Substitutions in a Three-Helix Minibinder Against a UspA Domain-Containing Protein

The target is a UspA domain-containing protein from Caldisericota, and the sequence shown may be a single domain of it. UspA domains belong to the universal stress protein family.

Target sequence: MFKVIILSYDFSKFSEMAIPYVKEFRNFGTEKVILVTALEYEGLSARLVSRSVELSEYKENTIKRLEPVKKEFEEVGLDVGVFVEYGIASEIIVKEAIEEKAGLIIMGALGSGLASNLLGSTVQNVLKISPVPVFIVPAK

The binder is a minibinder of 65 residues. The parent sequence at the outset is as follows.

Parent sequence: MTREELIRRYAAVLRRHGIDPDSQLAPAPAQIALRREGVSVEDALRVFEVREAVIERVRRERAAA

The two are predicted to dock like this:
Amino acid sequence: MFKVIILSYDFSKFSEMAIPYVKEFRNFGTEKVILVTALEYEGLSARLVSRSVELSEYKENTIKRLEPVKKEFEEVGLDVGVFVEYGIASEIIVKEAIEEKAGLIIMGALGSGLASNLLGSTVQNVLKISPVPVFIVPAK
Amino acid sequence: MTREELIRRYAAVLRRHGIDPDSQLAPAPAQIALRREGVSVEDALRVFEVREAVIERVRRERAAA
């Protein structure tokens, strides 16, 4: 079905709920998953943004925080790429999907807003610009 | 869209694509296919809400065949 897929992962419960679905794709021909985490400047303190060493450390710490998820996918036989970068999340996710020739993007929906038609701004923006299908996993 | 209409369309998508309704993956192709057919994102996300009813519907249809 999809040999390479993107999982957008932001450490929220919503992205965590996507993990079982990614694992199940292994049973349907998926060979590789790319974990994509965008670090947005708007979510950082002004102090962190102004100091390049602390920006590099935050990126490194984020990669380390992804290690348990990476191992969880490797245990079911998936090859795993990790891509952590500063920028606008939707642009980073879609650009990585194109660059890796992924056939599918998987995203968790935002919070309790799912039942009220609220999707996260990142999900909405990805849906607008993605050249590949997007599977949205609801919080509930 | 009504819950019953969603169940019917979800089941139809699974049959058209040969997808096992009990598969953990069934919501993925169903959501994608429904959106391609013009179903709103909001309604397509409800595939998780009606999953059990769709499984029962498909099982009944198979038993009647």

The site on the target is largely nonpolar. One part is helical, with Tyr21, Glu24, Phe25 and Phe28 on its surface and Leu127 on another helix. Beside it runs a strand segment, Val134, Phe135 and Ile136, flanked by Pro133 and Pro138, with Leu119 in a nearby loop. The binder meets this surface with its second and third helices and the loop before them. Binder Leu25 packs against target Glu24, Phe25 and Phe28, while binder Gln24, in the loop, lies against target Glu24. Binder Ala28 and Gln31 sit over Phe135, and the Gln31 side chain also hydrogen-bonds to the backbone of Ile136. Binder Ile32 touches Pro133, and the Arg35 side chain hydrogen-bonds to the backbone of Val134. On the third helix, binder Val41 contacts Leu119 and Leu127, Leu45 contacts Ile136, and Phe48 contacts Tyr21, Phe135 and Pro138.

The structures and all the effects on binding described here are computed by a model; none has been measured.

The first mutant carries Val41Glu/Glu42Thr. Predicted binding is reduced. In the parent, Val41 packs between target Leu119 and Leu127, while Glu42 has no lasting contact. The mutant's placement is uncertain, so its own contacts cannot be read. A likely reason is that Glu41 puts a charge against two leucines, though the share of Glu42Thr is unknown. The parent sequence is kept.

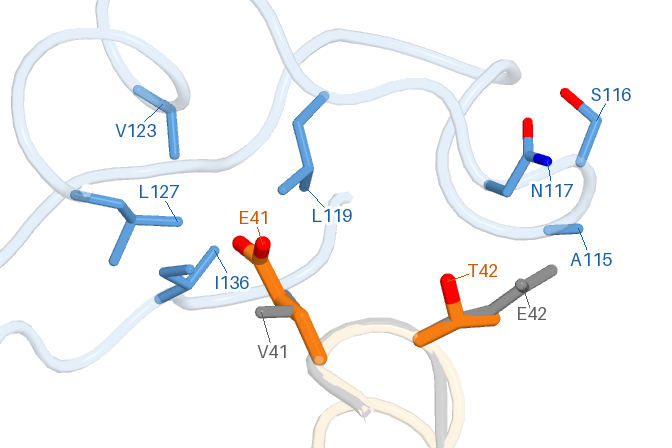
Val41Glu/Glu42Thr near target Leu119, Leu127 and Ile136, with the old side chains gray, the new ones orange and the target's residues blue. These views use one predicted model apiece and draw its polar contacts as dashes; some don't hold up in repeat predictions, and the text doesn't count them.

The substitutions Gln31Leu/Phe48Trp are made together in the same parent. They are predicted to weaken binding. Gln31 touches target Phe135 and Ile136 and hydrogen-bonds to the Ile136 backbone; Phe48 packs on Tyr21, Phe135 and Pro138. Leucine's side chain cannot form that hydrogen bond, which may contribute, but the pair does not show which substitution does the harm. The modelled pose is too uncertain to settle it.

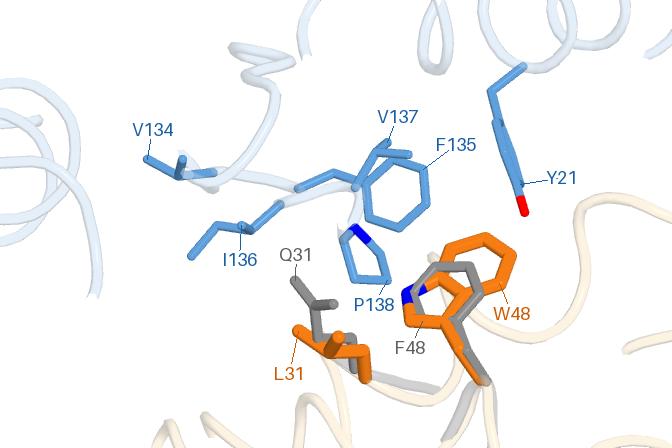
Gln31Leu/Phe48Trp near target Tyr21, Phe135, Ile136 and Pro138.

In another mutant, Gln31Arg stands alone. Predicted affinity is lower, and the parent stays in place. Here the neutral Gln31, in contact with target Phe135 and Ile136, gives way to a longer, positively charged side chain. The added size and charge probably suit this nonpolar stretch poorly, although no reliable pose shows where the arginine goes.

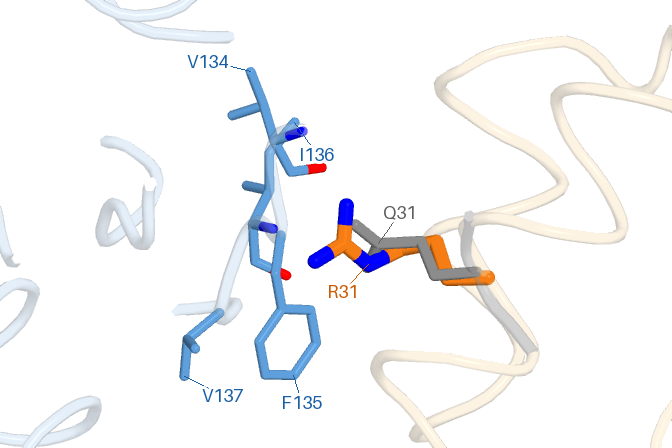
Gln31Arg near target Val134, Phe135 and Ile136.

Gln24Asp changes the binder's loop. The predicted effect is negative, and the substitution is not kept. Gln24 lies against target Glu24, an acidic residue, so an aspartate here probably sets like charges near each other. The mutant's contacts are not predicted reliably.

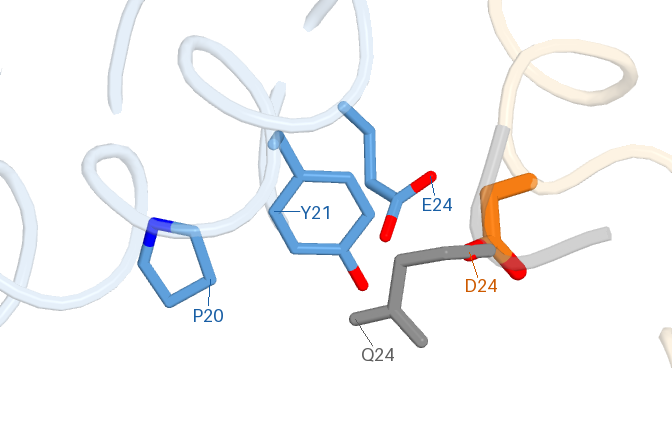
Gln24Asp near target Pro20, Tyr21 and Glu24.

The mutant Ile19Val/Gln24Lys alters the same loop at two positions. Predicted binding is improved. Residue 19 has no steady contact with the target before or after. Residue 24 moves from target Glu24 to Pro20 and Tyr21, and binder Leu25 gains a contact with Tyr21. A positive charge in this acidic neighborhood may help, but the two substitutions are not separated. Both are carried forward in the new parent sequence.

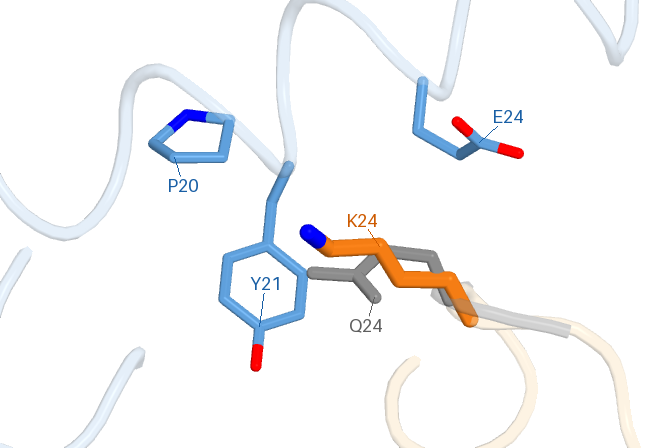
Gln24Lys near target Pro20, Tyr21 and Glu24.

Glu49Trp is made on the third helix, one residue after Phe48. Predicted binding is greatly reduced. Glu49 makes no steady contact in the parent, and the tryptophan has no dependable placement, so the contacts do not explain the size of the loss. The parent is unchanged.

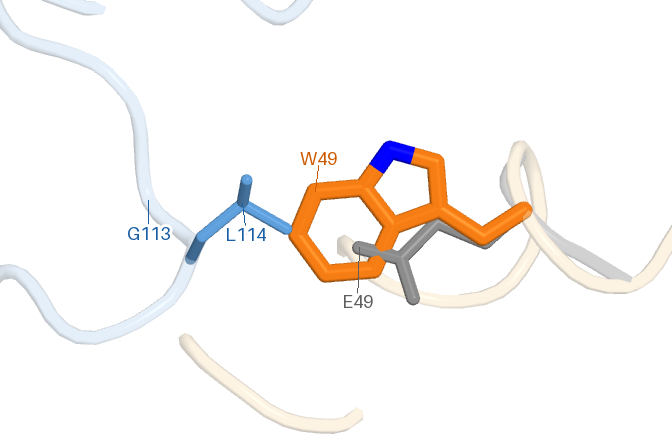
Glu49Trp near target Gly113 and Leu114.

Phe48Trp is now tested without a partner. It is predicted to weaken binding, so phenylalanine remains. Phe48 packs on target Tyr21, Phe135 and Pro138. Tryptophan is also aromatic but larger, and its bulk may not fit among these residues; its pose is not confident enough to confirm this.

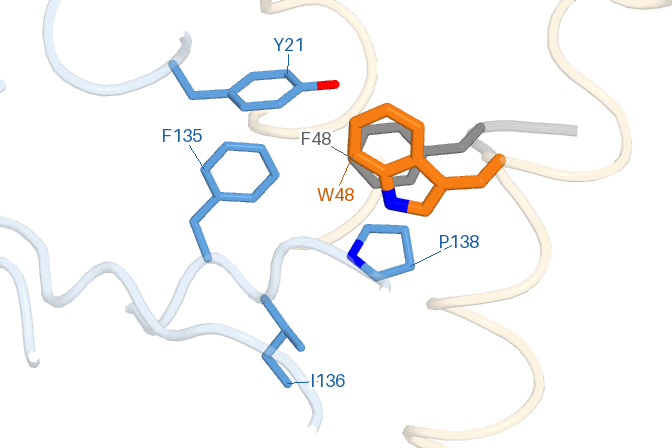
Phe48Trp near target Tyr21, Phe135, Ile136 and Pro138.

Glu49Ile places a smaller nonpolar side chain where tryptophan was tried. Predicted affinity is much lower. As before, the parent's Glu49 has no steady target contact to lose, and the new side chain is not placed with confidence. Both replacements remove a negative charge, which may matter here, but the contacts do not say how. Glu49 is retained.

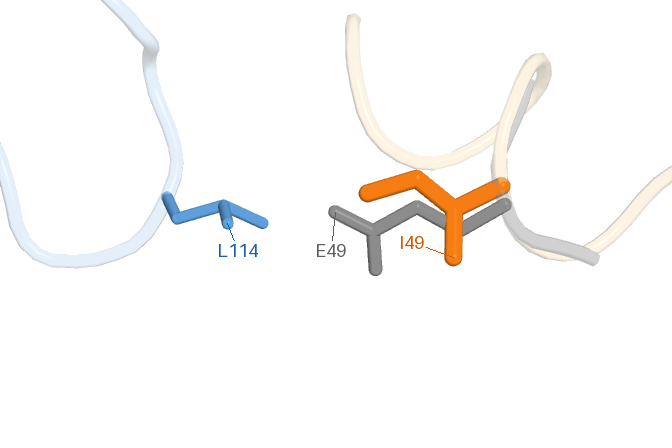
Glu49Ile near target Leu114.

In the mutant Lys24Asp/Gln31Phe, one substitution is in the loop and the other on the second helix. The predicted effect is strongly negative. Lys24 contacts target Pro20 and Tyr21, and Gln31 contacts Phe135 and Ile136 as well as the Ile136 backbone. The mutant reverses the charge at 24 and removes the hydrogen-bonding side chain at 31. Either could be costly, and without a reliable pose the loss cannot be divided between them. Neither is kept.

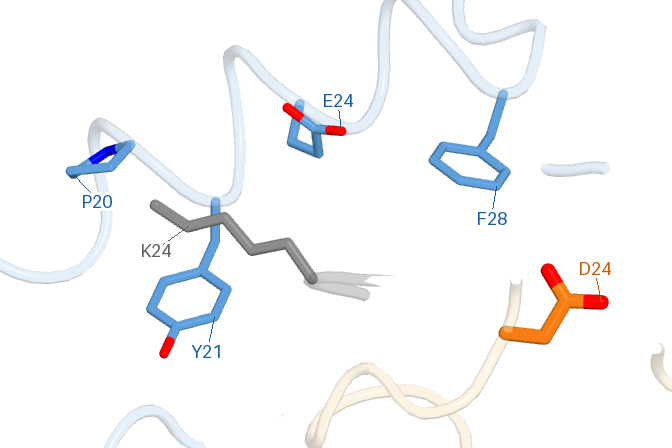
Lys24Asp near target Pro20, Tyr21, Glu24 and Phe28.

Ala33Glu lies on the second helix, away from the contacts listed so far. Predicted affinity is higher. Neither alanine nor glutamate makes a steady contact with the target, so the interface offers no explanation; the benefit may arise indirectly. Glu33 joins Val19 and Lys24 in the parent sequence.

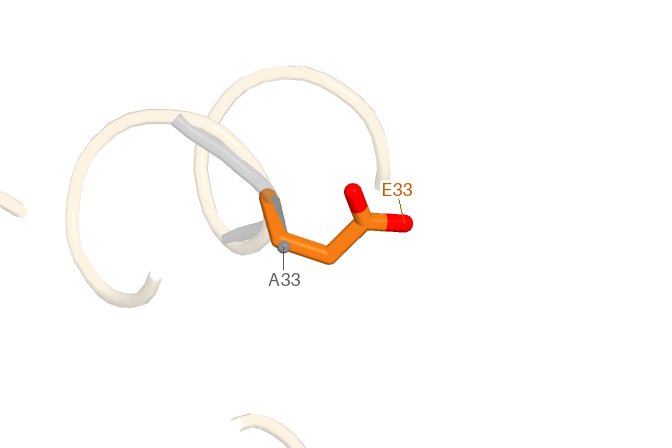
Ala33Glu, with no target residue close enough to be drawn.

Gln31Val tests a small, branched nonpolar side chain at residue 31. It is predicted to weaken binding severely. Valine can still touch nonpolar neighbors such as target Phe135, but its side chain cannot replace glutamine's hydrogen bond to the backbone of Ile136, which probably accounts for part of the loss. The mutant's pose is unreliable, and Gln31 stays.

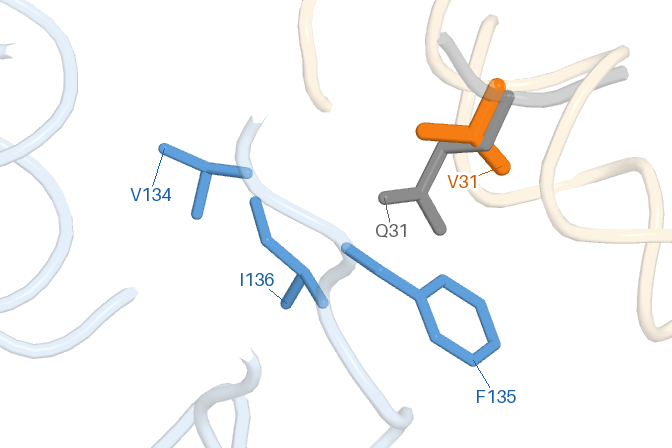
Gln31Val near target Val134, Phe135 and Ile136.

Phe48Leu exchanges an aromatic side chain for a smaller aliphatic one. Predicted binding is greatly reduced. Phe48 meets target Tyr21, Phe135 and Pro138, and leucine, though nonpolar, lacks the aromatic ring and some of the bulk that may fill this spot. No confident contacts are available for the leucine. The parent is kept.

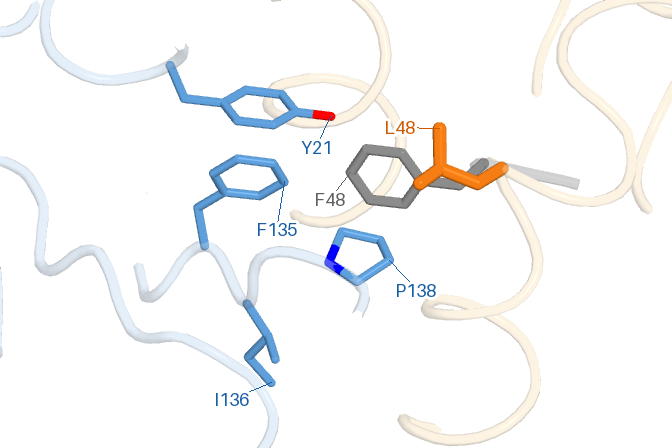
Phe48Leu near target Tyr21, Phe135, Ile136 and Pro138.

Lys24His/Pro27Ile joins a loop substitution to one at the start of the second helix. Predicted affinity is much lower. In the current parent, Lys24 touches target Pro20, Tyr21 and Glu24, whereas Pro27 only grazes Phe135. Histidine is less reliably positive than lysine, which may weaken its match to Glu24, but the pair is not separated and its pose is uncertain. Neither substitution is adopted.

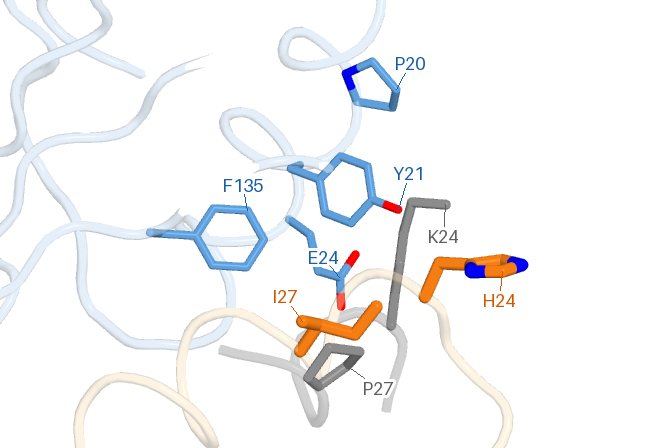
Lys24His/Pro27Ile near target Pro20, Tyr21, Glu24 and Phe135.

Pro29Ile changes the second helix at a position with no steady target contact. Predicted binding is greatly improved. Ile29 now packs on target Met1, and binder Ile32 gains Phe135, while binder Val41 loses Leu119. The new nonpolar contact with Met1 probably contributes to the gain. Ile29 enters the parent sequence.

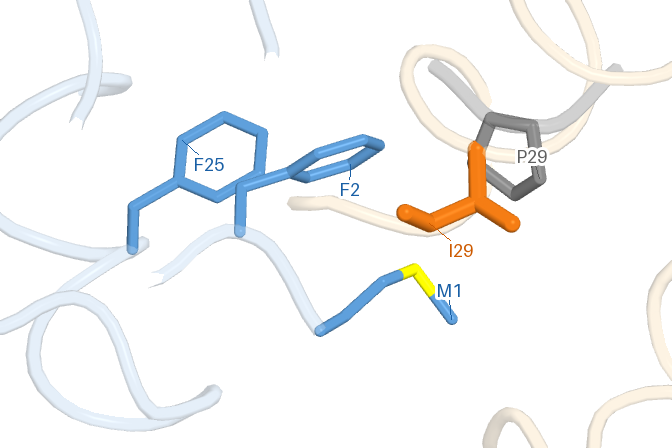
Pro29Ile near target Met1, Phe2 and Phe25.

Arg36Tyr replaces a charged side chain with an aromatic one. The predicted effect is negative, and large. Arg36 lies at the margin, with only glancing contact with target Phe2 and Pro133; Tyr36 holds no steady contact, and the binder's whole pose shifts. That shift may matter more than the small contacts lost. Arg36 is retained.

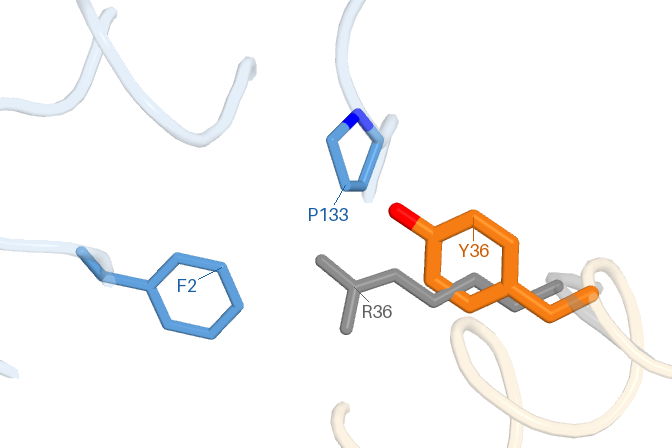
Arg36Tyr near target Phe2 and Pro133.

The mutant Arg36Ile/Leu45Phe spans the second and third helices. Predicted binding is reduced. Ile36 packs on target Pro133, and binder Ile29 gains Phe28. Phe45 keeps Ile136 and adds Pro138 but gives up Leu119, which Leu45 touches in the parent. Phenylalanine's greater size may fit less well, yet the contacts gained outnumber those lost and do not explain the result. Both original residues remain.

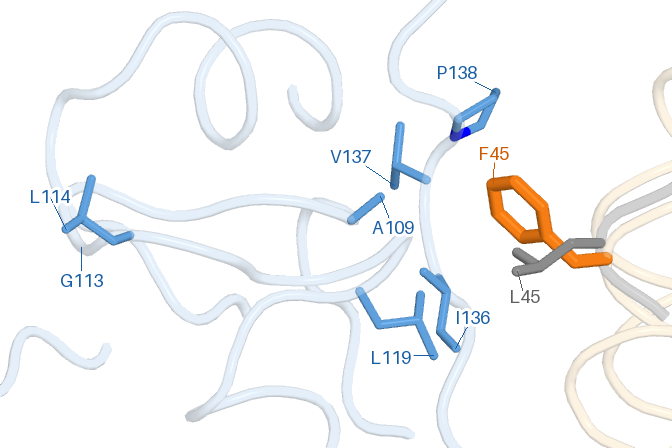
Leu45Phe near target Leu119, Ile136 and Pro138.

Ala28Arg puts a long, charged side chain in place of a very small one. Predicted binding is sharply reduced. Ala28 sits against target Phe135, where there may be little room for arginine and nothing evident to balance its charge. The new side chain has no trustworthy position, and the parent is unchanged.

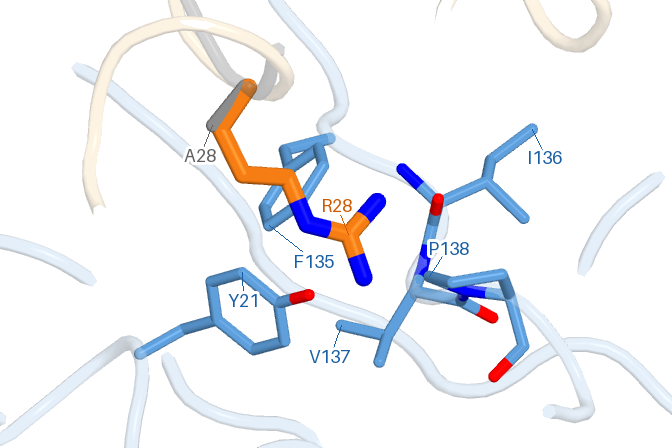
Ala28Arg near target Tyr21, Phe135, Ile136 and Pro138.

Lys24Asp/Phe48Leu pairs two positions already examined. It is predicted to weaken binding severely. The mutant gives up lysine's positive charge beside target Pro20 and Tyr21, and the aromatic ring beside Tyr21, Phe135 and Pro138. Phe48Leu alone was already strongly unfavorable in an earlier parent, so it may account for much of the loss; the share of Lys24Asp remains open. Neither is carried forward.

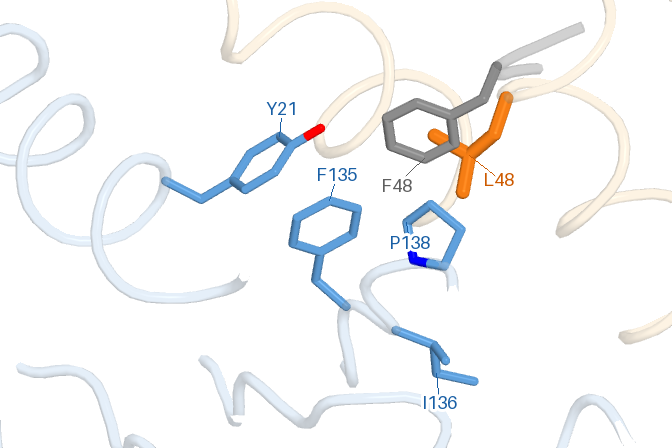
Phe48Leu near target Tyr21, Phe135, Ile136 and Pro138.

Gln31Glu keeps nearly the same size and shape but adds a negative charge. Predicted affinity is much lower. Glu31 still touches target Phe135, gains Ile136, and retains a hydrogen bond to the Ile136 backbone. The listed contacts therefore do not explain the loss, though the cost of placing a charge in this nonpolar region is a reasonable suspicion. Gln31 is kept.

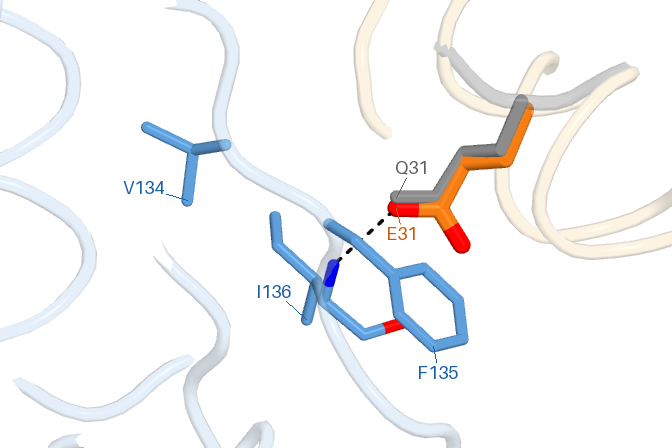
Gln31Glu near target Val134, Phe135 and Ile136.

The best design overall is the parent that now carries Ile19Val, Gln24Lys, Pro29Ile and Ala33Glu. Its binding is predicted to be much stronger than that of the starting sequence, and its modelled interface is confident.

Final sequence: MTREELIRRYAAVLRRHGVDPDSKLAPAIAQIELRREGVSVEDALRVFEVREAVIERVRRERAAA

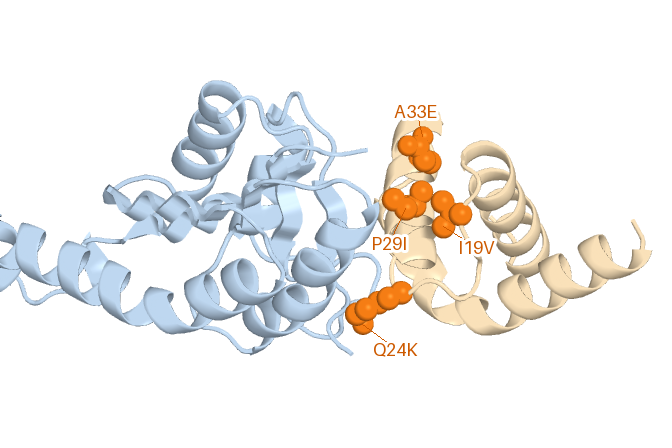
The whole final complex, with the target pale blue, the binder pale orange and the side chains that differ from the start shown as orange spheres.

For this target, the predictions favor a binder that covers a nonpolar surface with closely matched side chains. Leu25 carries one end, against target Tyr21, Glu24, Phe25 and Phe28, and Ile32 fills the middle, against Phe2, Leu104, Pro133 and Phe135; neither was varied. Ile29 adds a nonpolar contact with Met1. Residue 28 is best left small, since arginine is strongly disfavored there. Phe48 appears to need both its ring and its size, because tryptophan and leucine each lower predicted binding when tested alone. Val41 and Leu45 supply further nonpolar contacts, but their replacements were tested only in pairs, so the preference there is less certain.

Residue 31 is the most exacting position. Arginine, valine and glutamate each fail in the predictions when tested alone, as do leucine and phenylalanine in combination with other changes. A neutral side chain that can hydrogen-bond to the Ile136 backbone fits all of these outcomes. In the loop, a positive charge at residue 24 seems suited to the nearby target Glu24, and aspartate is disfavored on its own, although lysine's benefit was never separated from that of Ile19Val.

Positions without steady contacts also deserve care. Glu49 is best kept, as both nonpolar replacements are strongly unfavorable, and Glu33 is favored over alanine, in each case for reasons the contacts do not reveal. The predictions advise against charges facing the nonpolar surface, and against assuming that more contacts mean stronger binding.